Side-chain requirements of a nanobody interface with an SseB N-terminal domain protein

The surface covered by the nanobody was a patchwork of helix, loop and strand on an SseB protein N-terminal domain-containing protein from Actinomycetes. It combined small and aliphatic side chains with exposed backbone groups and several polar or basic residues. All structures and binding effects described here were predicted by computation, and none was measured in a laboratory.

The target sequence was: MRQQARANPGQWIYSIDPDIGDPNGQVPGWAIRGGYPTTPDGQIDTRGYRANPNYRPGPRTLGLPRPTNRVERALELAATGYGPKENLLRALADAELCMLTVPGQPGHVLVADEAGRSMLVGYTSPTRVPAGTSYLQVPVRTLLPGLGGALLRLNPGTPPTVTLPGDDLVRLLGQ

The starting nanobody was: QVQLQESGGGLVQPGGSLRLSCAASGTTVSDNYMGWYRQAPGKERELVASISVVDFINYAESVEGRFTISRDNVKNTLYLQMNSLKPEDTAMYYCRDFDKNSWGQGTQVTVSS

Predicted complex (target, then binder):
């Protein structure tokens, strides 16, 4: 910030959310945390800080668990509005999910019924699965027959928990 | 043309409840990152609650546990259920579509003993 203040006397120096990859490039207004004015001699006026009321915190600012794979990165970006939902759908299409199993029974899919709705629950990595819970890693593409008209909930119990209409994946992969 | 129309504000006693609605046209509420903001007199506008396109929800610390954001895809409407209201919740409440950078006109909430 100090070098930028010296180069831009009488202007504002912005604090950018760390989830913006290039803070010196094009930065969306909602990723700006706030700003400091500069003095005429190019110093930062820290008493003049103005928070950006339109700021939307990204995953690191929210303290979300660090992603361990491509799906988890796309998921946290979609969850916070720092990336499009379409990137999450594409990442899921080529991935496996940890799907809960019933001990002693063949199979790997546990359908949770929330408020009378059909729902498949999956986890984006083994680290997200609740301790002591049986699961199998299942390619998402094999889940498509069960996703039409259903919801897919990812990572209940560990933020960010997200829910998608299963039809979004059916539409993407049916092309 | 995106249009967001808030309703459901009013006068309520402390401890009371209100449900705000934001009817949308020209956009699909379920496809966008949506939120509720508020602005009290003499204060800066602040985020109250947000819901992402994948139903990840975030609340301001001051309202967590008391307010609930939700949406109805059939009605294309965003909601804010406000329970256990306090005088400090008094403000103009605005619906926002972050992806369209669009705001509603606001609805006044007044919490007064």
């Amino acid at each position: 910030m100090r070098q930028q203040a010296r180069a831009n006397p009488g202007q504002w120096i912005y604090s950018i959310d760390p989830d913006i990859g290039d803070p010196n490039g094009q930065v969306p207004g909602w990723a700006i945390r706030g700003g400091y004015p500069t003095t005429p001699d190019g110093q930062i006026d820290t008493r003049g800080y103005r928070a950006n009321p339109n700021y939307r915190p990204g995953p690191r600012t929210l303290g979300l668990p660090r992603p361990t794979n491509r799906v988890e990165r796309a998921l946290e970006l979609a969850a916070t509005g720092y990336g499009p939902k379409e990137n999450l759908l594409r990442a899921l299409a080529d991935a496996e999910l940890c799907m809960l199993t019933v001990p002693g029974q063949p199979g790997h899919v546990l359908v949770a019924d929330e408020a009378g709705r059909s729902m498949l629950v999956g986890y984006t990595s083994p680290t997200r699965v609740p301790a002591g819970t049986s699961y199998l890693q299942v390619p998402v593409r094999t889940l498509l027959p069960g996703l039409g008209g259903a919801l897919l909930r990812l990572n209940p119990g560990t933020p960010p928990t997200v829910t998608l209409p299963g039809d979004d994946l059916v539409r993407l992969l049916g092309q | 043309q995106v249009q967001l129309q808030e309703s459901g504000g009013g006068l309520v006693q402390p401890g009371g409840s209100l449900r705000l609605s934001c009817a949308a046209s020209g956009t699909t509420v379920s496809d966008n990152y949506m939120g509720w903001y508020r602005q009290a007199p003499g204060k800066e506008r602040e985020l109250v609650a947000s819901i992402s396109v994948v139903d990840f929800i975030n609340y301001a610390e001051s309202v967590e546990g008391r307010f609930t954001i939700s949406r109805d895809n059939v009605k294309n409407t965003l909601y804010l259920q406000m329970n256990s209201l306090k005088p400090e919740d008094t403000a103009m409440y605005y619906c926002r579509d972050f992806d369209k950078n669009s705001w509603g006109q606001g609805t006044q909430v007044t919490v007064s003993s």

Residues were numbered sequentially along each chain, without an antibody numbering scheme. In the starting model, the binder's CDR2 lay against target helix residues A78, A79 and K85, loop residue P160 and the strand from V162 to L164. CDR1 touched target R56, T80 and G81, while CDR3 met the target loop carrying N54 and R56. Each round was compared with the baseline, the best design up to that point.

Round 1 introduced F56->W in CDR2, where the phenylalanine had rested on target A79 and P160. The replacement was predicted to stabilize the complex and entered the baseline. Tryptophan kept both contacts and also reached target L62, L64, T80 and T161. Its larger ring system probably covered more of this mostly nonpolar patch between helix and loop.

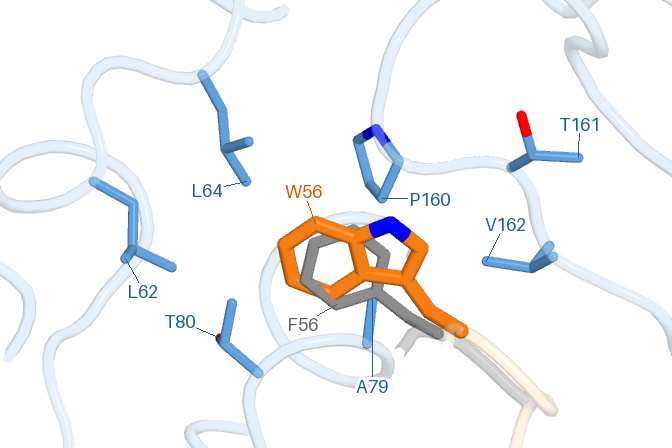
F56->W beside target L62, L64, A79, T80, P160 and T161, with the old side chain in gray, the new one in orange and target residues in blue. Each close-up shows one of several predicted models, with close polar atoms joined by dashes; the text counts only contacts that most of the models share.

Round 2 tested S52->P, also in CDR2. The serine had lain against target A79 and formed a hydrogen bond with its backbone. Proline was predicted to destabilize the complex severely and was not kept. The variant could not be placed reliably on the target. Proline lacks a hydroxyl and restricts the backbone, so it may have both removed the bond and distorted the binder's loop.

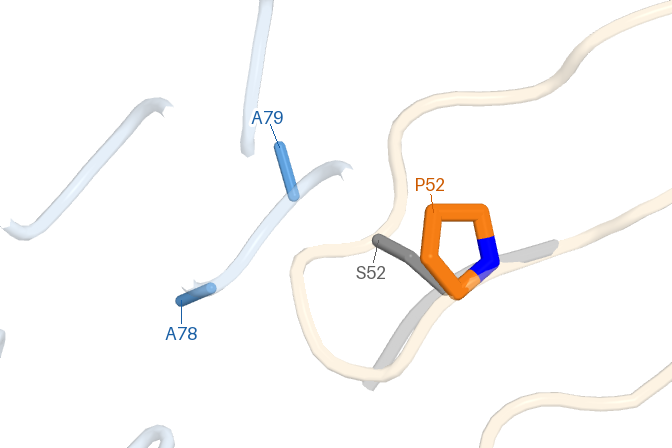
S52->P, laid onto the baseline pose, with target A78 and A79.

In round 3, V53->D altered a CDR2 valine that only grazed target A78 and K85 in the baseline. The prediction was a less stable complex, so valine stayed. Aspartate made the same marginal contacts and gained no salt bridge with the lysine. The contacts did not explain the loss, although bringing an unpaired charge near the interface may have carried a desolvation cost.

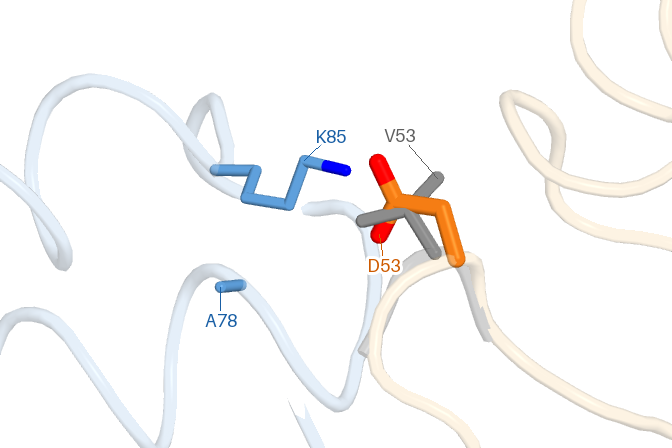
V53->D near target A78 and K85.

Round 4 combined D55->S + F98->W. Binder D55 in CDR2 had brushed target T161 and T163, while F98 in CDR3 had leaned on target R56. Together the replacements were predicted to stabilize the complex, and both were carried forward. Serine remained peripheral, tryptophan touched target N54 as well as R56, and binder Y33 lost its contact with target G81. A broad indole ring suits flat amide and guanidinium groups, which could account for the gain, but neither replacement was tested alone.

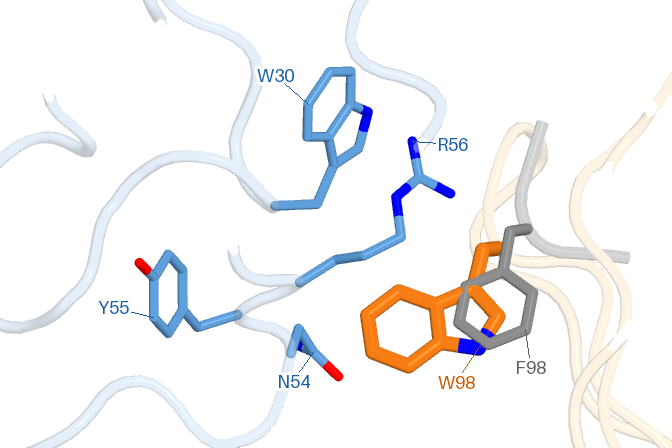
F98->W with target W30, N54, Y55 and R56.

Round 5 applied S55->E to the new serine, still at the fringe of target T161 and T163. Predicted stability was essentially unchanged, and the baseline kept serine. Glutamate touched those threonines just as lightly. Elsewhere, binder V53 settled against target K85 and binder W98 lost its packing with target N54. Position 55 thus appeared to tolerate a negative charge, perhaps because it was so loosely engaged.

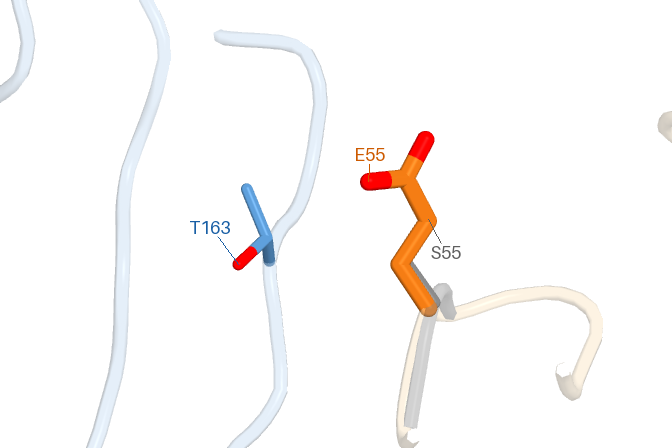
S55->E next to target T163.

Round 6 paired S55->K + D99->Y. The serine had the same light contact with the target threonines, and D99 in CDR3 had formed a salt bridge with target R56. This pair was predicted to destabilize the complex greatly and was discarded. No dependable binding pose emerged. Loss of the salt bridge was a plausible cause, though a contribution from the new lysine could not be excluded.

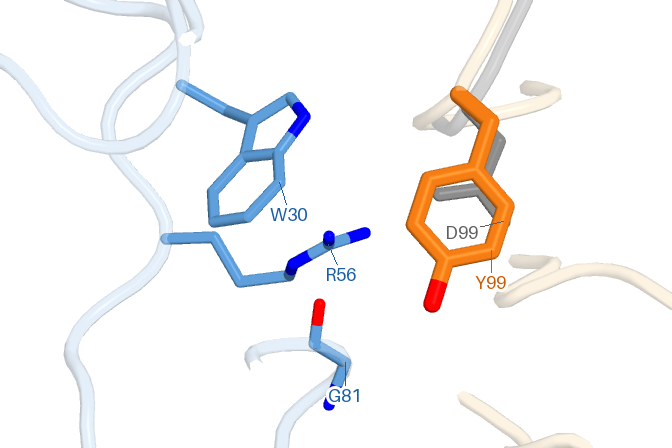
D99->Y, laid onto the baseline pose, with target W30, R56 and G81.

The replacement in round 7 was R96->H, at a CDR3 arginine that had both touched target N54 and hydrogen bonded to it. Histidine was predicted to stabilize the complex and joined the baseline. It retained a hydrogen bond to N54 without the arginine's packing, and the backbone of binder W98 gained a hydrogen bond to the same target residue. The shorter side chain may have let CDR3 sit more favorably against the target loop.

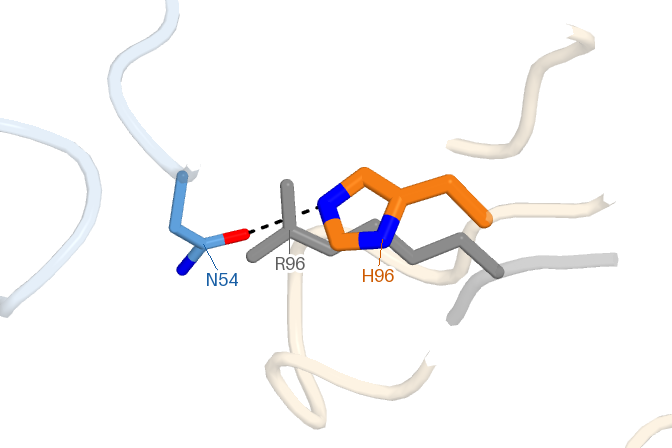
R96->H beside target N54.

Round 8 returned to the binder serine that bonded to the backbone of target A79, this time with S52->N. A large destabilization was predicted, and serine was retained. Asparagine still made the hydrogen bond and still touched A79, so the contacts alone offered no explanation. Its extra bulk may have been hard to accommodate so close to the helix.

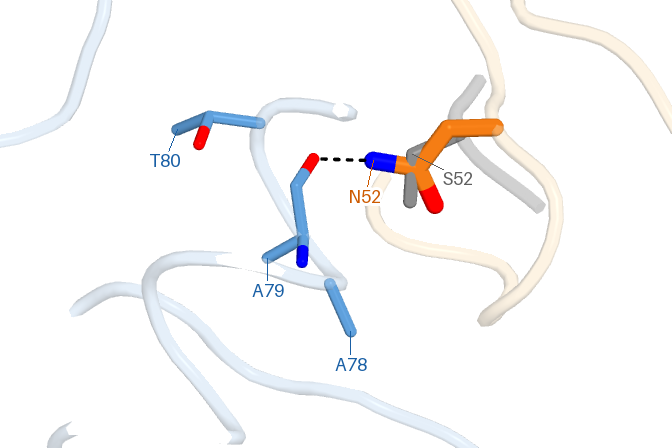
S52->N with target A78, A79 and T80.

In round 9, V54->S changed a CDR2 valine nestled among target A78, A79, K85, V162 and L164, with its backbone hydrogen bonded to that of target T163. The replacement was predicted to destabilize the complex strongly and was dropped. The model gave no trustworthy placement for the variant. A small polar serine probably could not fill the hydrophobic space between helix and strand, and the valine's packing may also have supported the backbone pairing.

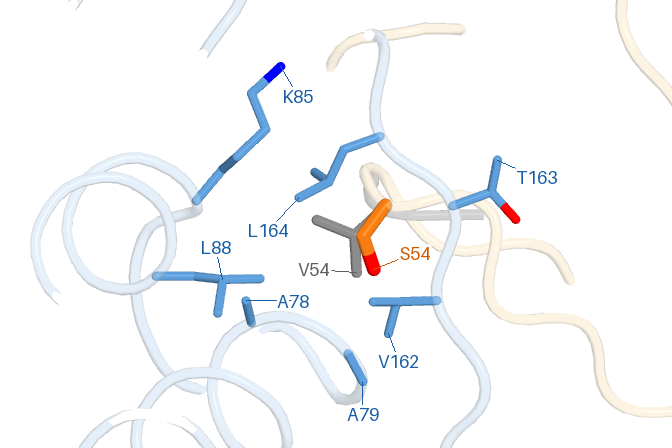
V54->S, laid onto the baseline pose, with target A78, A79, K85, V162, T163 and L164.

Round 10 moved to CDR1 with Y33->L, where tyrosine had lain against target R56 and T80. The complex was predicted to be far less stable, leaving the baseline unchanged. Leucine touched R56 but no longer reached T80. In CDR3, H96 and W98 both lost their hydrogen bonds to target N54, and W98 also lost its packing there. The tyrosine ring therefore seemed to help position the neighboring binder loop in addition to making its own contacts.

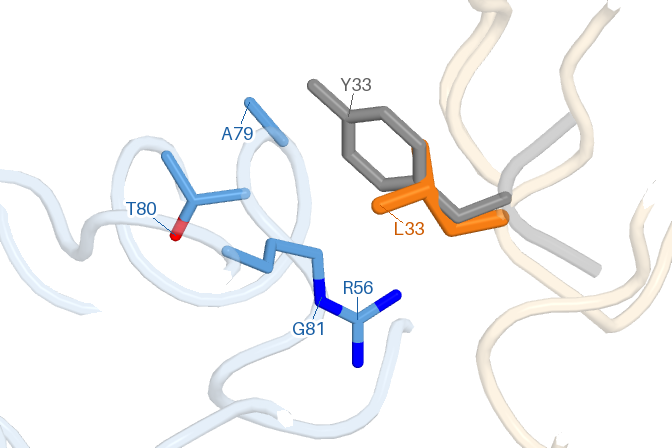
Y33->L with target R56, A79, T80 and G81.

Round 11 examined W56->L at the binder tryptophan spanning target L62, L64, A79, T80, P160 and T161. Leucine was predicted to destabilize the complex sharply and was not adopted. Its binding pose was too uncertain for contacts to be assigned. Hydrophobicity alone was apparently insufficient here, since a short, branched side chain cannot supply the broad face of an indole.

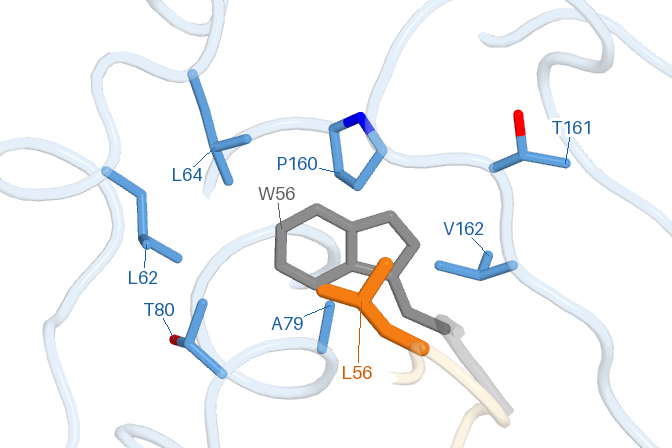
W56->L among target L62, L64, A79, T80, P160 and T161.

Round 12 made the double replacement Y33->T + V53->L. The tyrosine had contacted target R56 and T80, whereas the valine had only skimmed target K85. The prediction was a heavily destabilized complex, and neither replacement was kept. Leucine made fuller contact with K85, but threonine found no lasting partner on the target. Binder H96 and W98 lost the same interactions with target N54 as in round 10. That repetition pointed to removal of the tyrosine as the likely cause, although the two replacements were not separated.

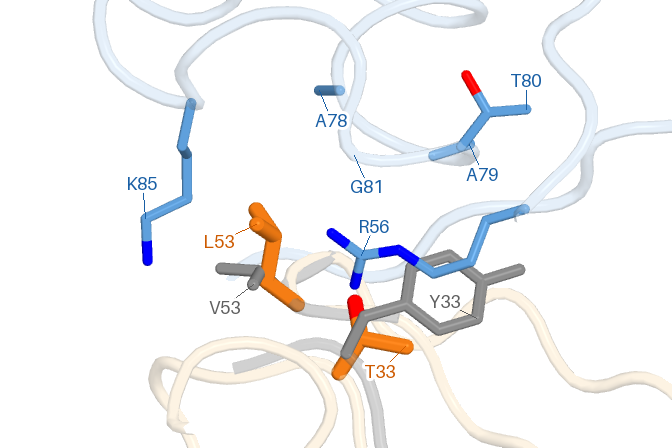
Y33->T + V53->L with target R56, A78, A79, T80, G81 and K85.

In round 13, S52->L put leucine in place of the serine that touched target A79 and bonded to its backbone. It was predicted to destabilize the complex by a wide margin, so the baseline stood. No reliable pose was obtained. Leucine's side chain is bulky and cannot hydrogen bond. Taken with proline and asparagine, it suggested that this position needed both the small size and the hydroxyl of serine.

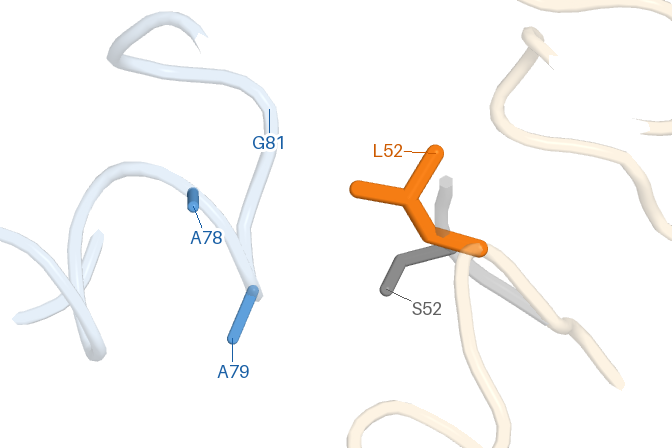
S52->L, laid onto the baseline pose, with target A78, A79 and G81.

Round 14 tested N101->H, at a CDR3 asparagine resting against target N54. The replacement was predicted to destabilize the complex, and asparagine remained. Histidine nevertheless kept the contact and added a hydrogen bond to N54, while binder W98 gained one to that residue's backbone. These contacts did not account for the outcome, and they showed that additional modelled hydrogen bonds need not mean greater predicted stability.

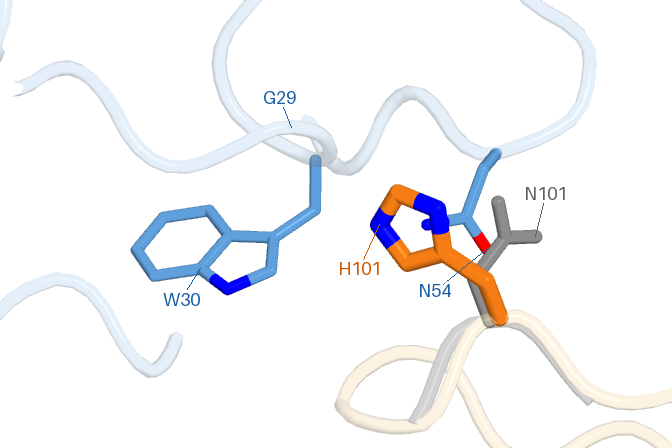
N101->H near target G29, W30 and N54.

Round 15 introduced W56->M at the tryptophan covering target L62, L64, A79, T80, P160 and T161. A less stable complex was predicted, and tryptophan was kept. Methionine reached only A79 and P160, as the original phenylalanine had. Its flexibility may explain why it fared less badly than leucine, but none of these smaller side chains appeared able to cover the whole patch.

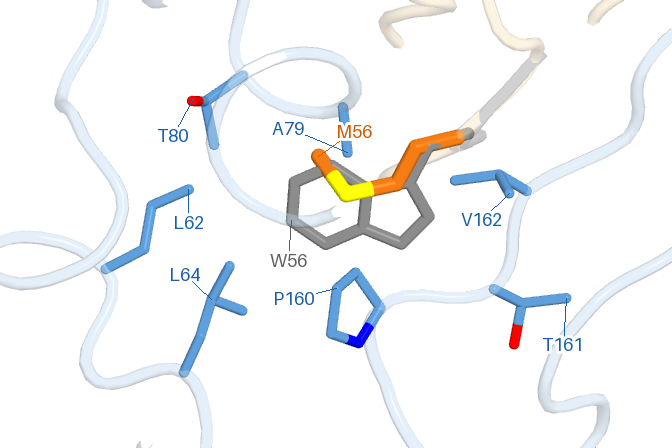
W56->M among target L62, L64, A79, T80, P160 and T161.

The best design overall was the baseline established in round 7, carrying D55->S + F56->W + R96->H + F98->W. It was predicted to form a far more stable complex than the starting nanobody, and its interface was modelled with confidence. In that model, binder S55 also rested on target T163, and binder W98 hydrogen bonded to the backbone of target Y55.

Its sequence was: QVQLQESGGGLVQPGGSLRLSCAASGTTVSDNYMGWYRQAPGKERELVASISVVSWINYAESVEGRFTISRDNVKNTLYLQMNSLKPEDTAMYYCHDWDKNSWGQGTQVTVSS

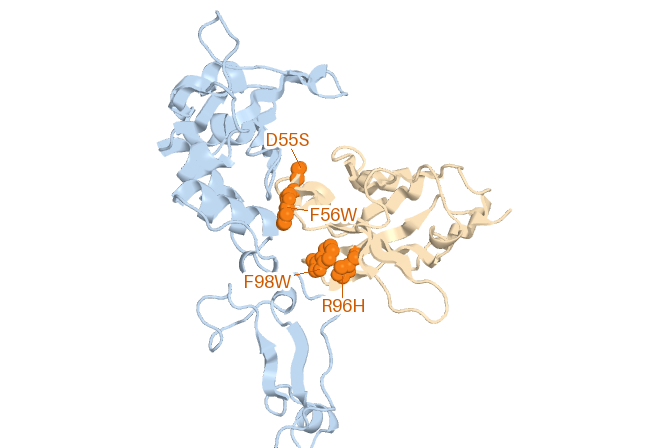
The whole final complex, with the target in pale blue, the binder in pale orange and the side chains that differ from the start as orange spheres.

Against this target, the predictions favored a CDR2 with closely fitted side chains. Binder position 56 called for a large aromatic residue, tryptophan, across the patch around target L62, L64 and P160. Position 54 suited a hydrophobic valine between helix and strand, and position 52 a small serine bonded to the backbone of target A79. Position 55 was more permissive, accepting serine or glutamate about equally.

Around target N54 and R56, the predictions favored aromatic and polar partners: binder Y33, a compact hydrogen-bonding H96, and N101 in preference to histidine. Binder W98 and the salt-bridging D99 also belonged to the favored arrangement, though the evidence for each came from paired replacements. The changes to avoid were smaller side chains at binder positions 33 and 56, proline or added bulk at 52, aspartate at 53 and a small polar residue at 54.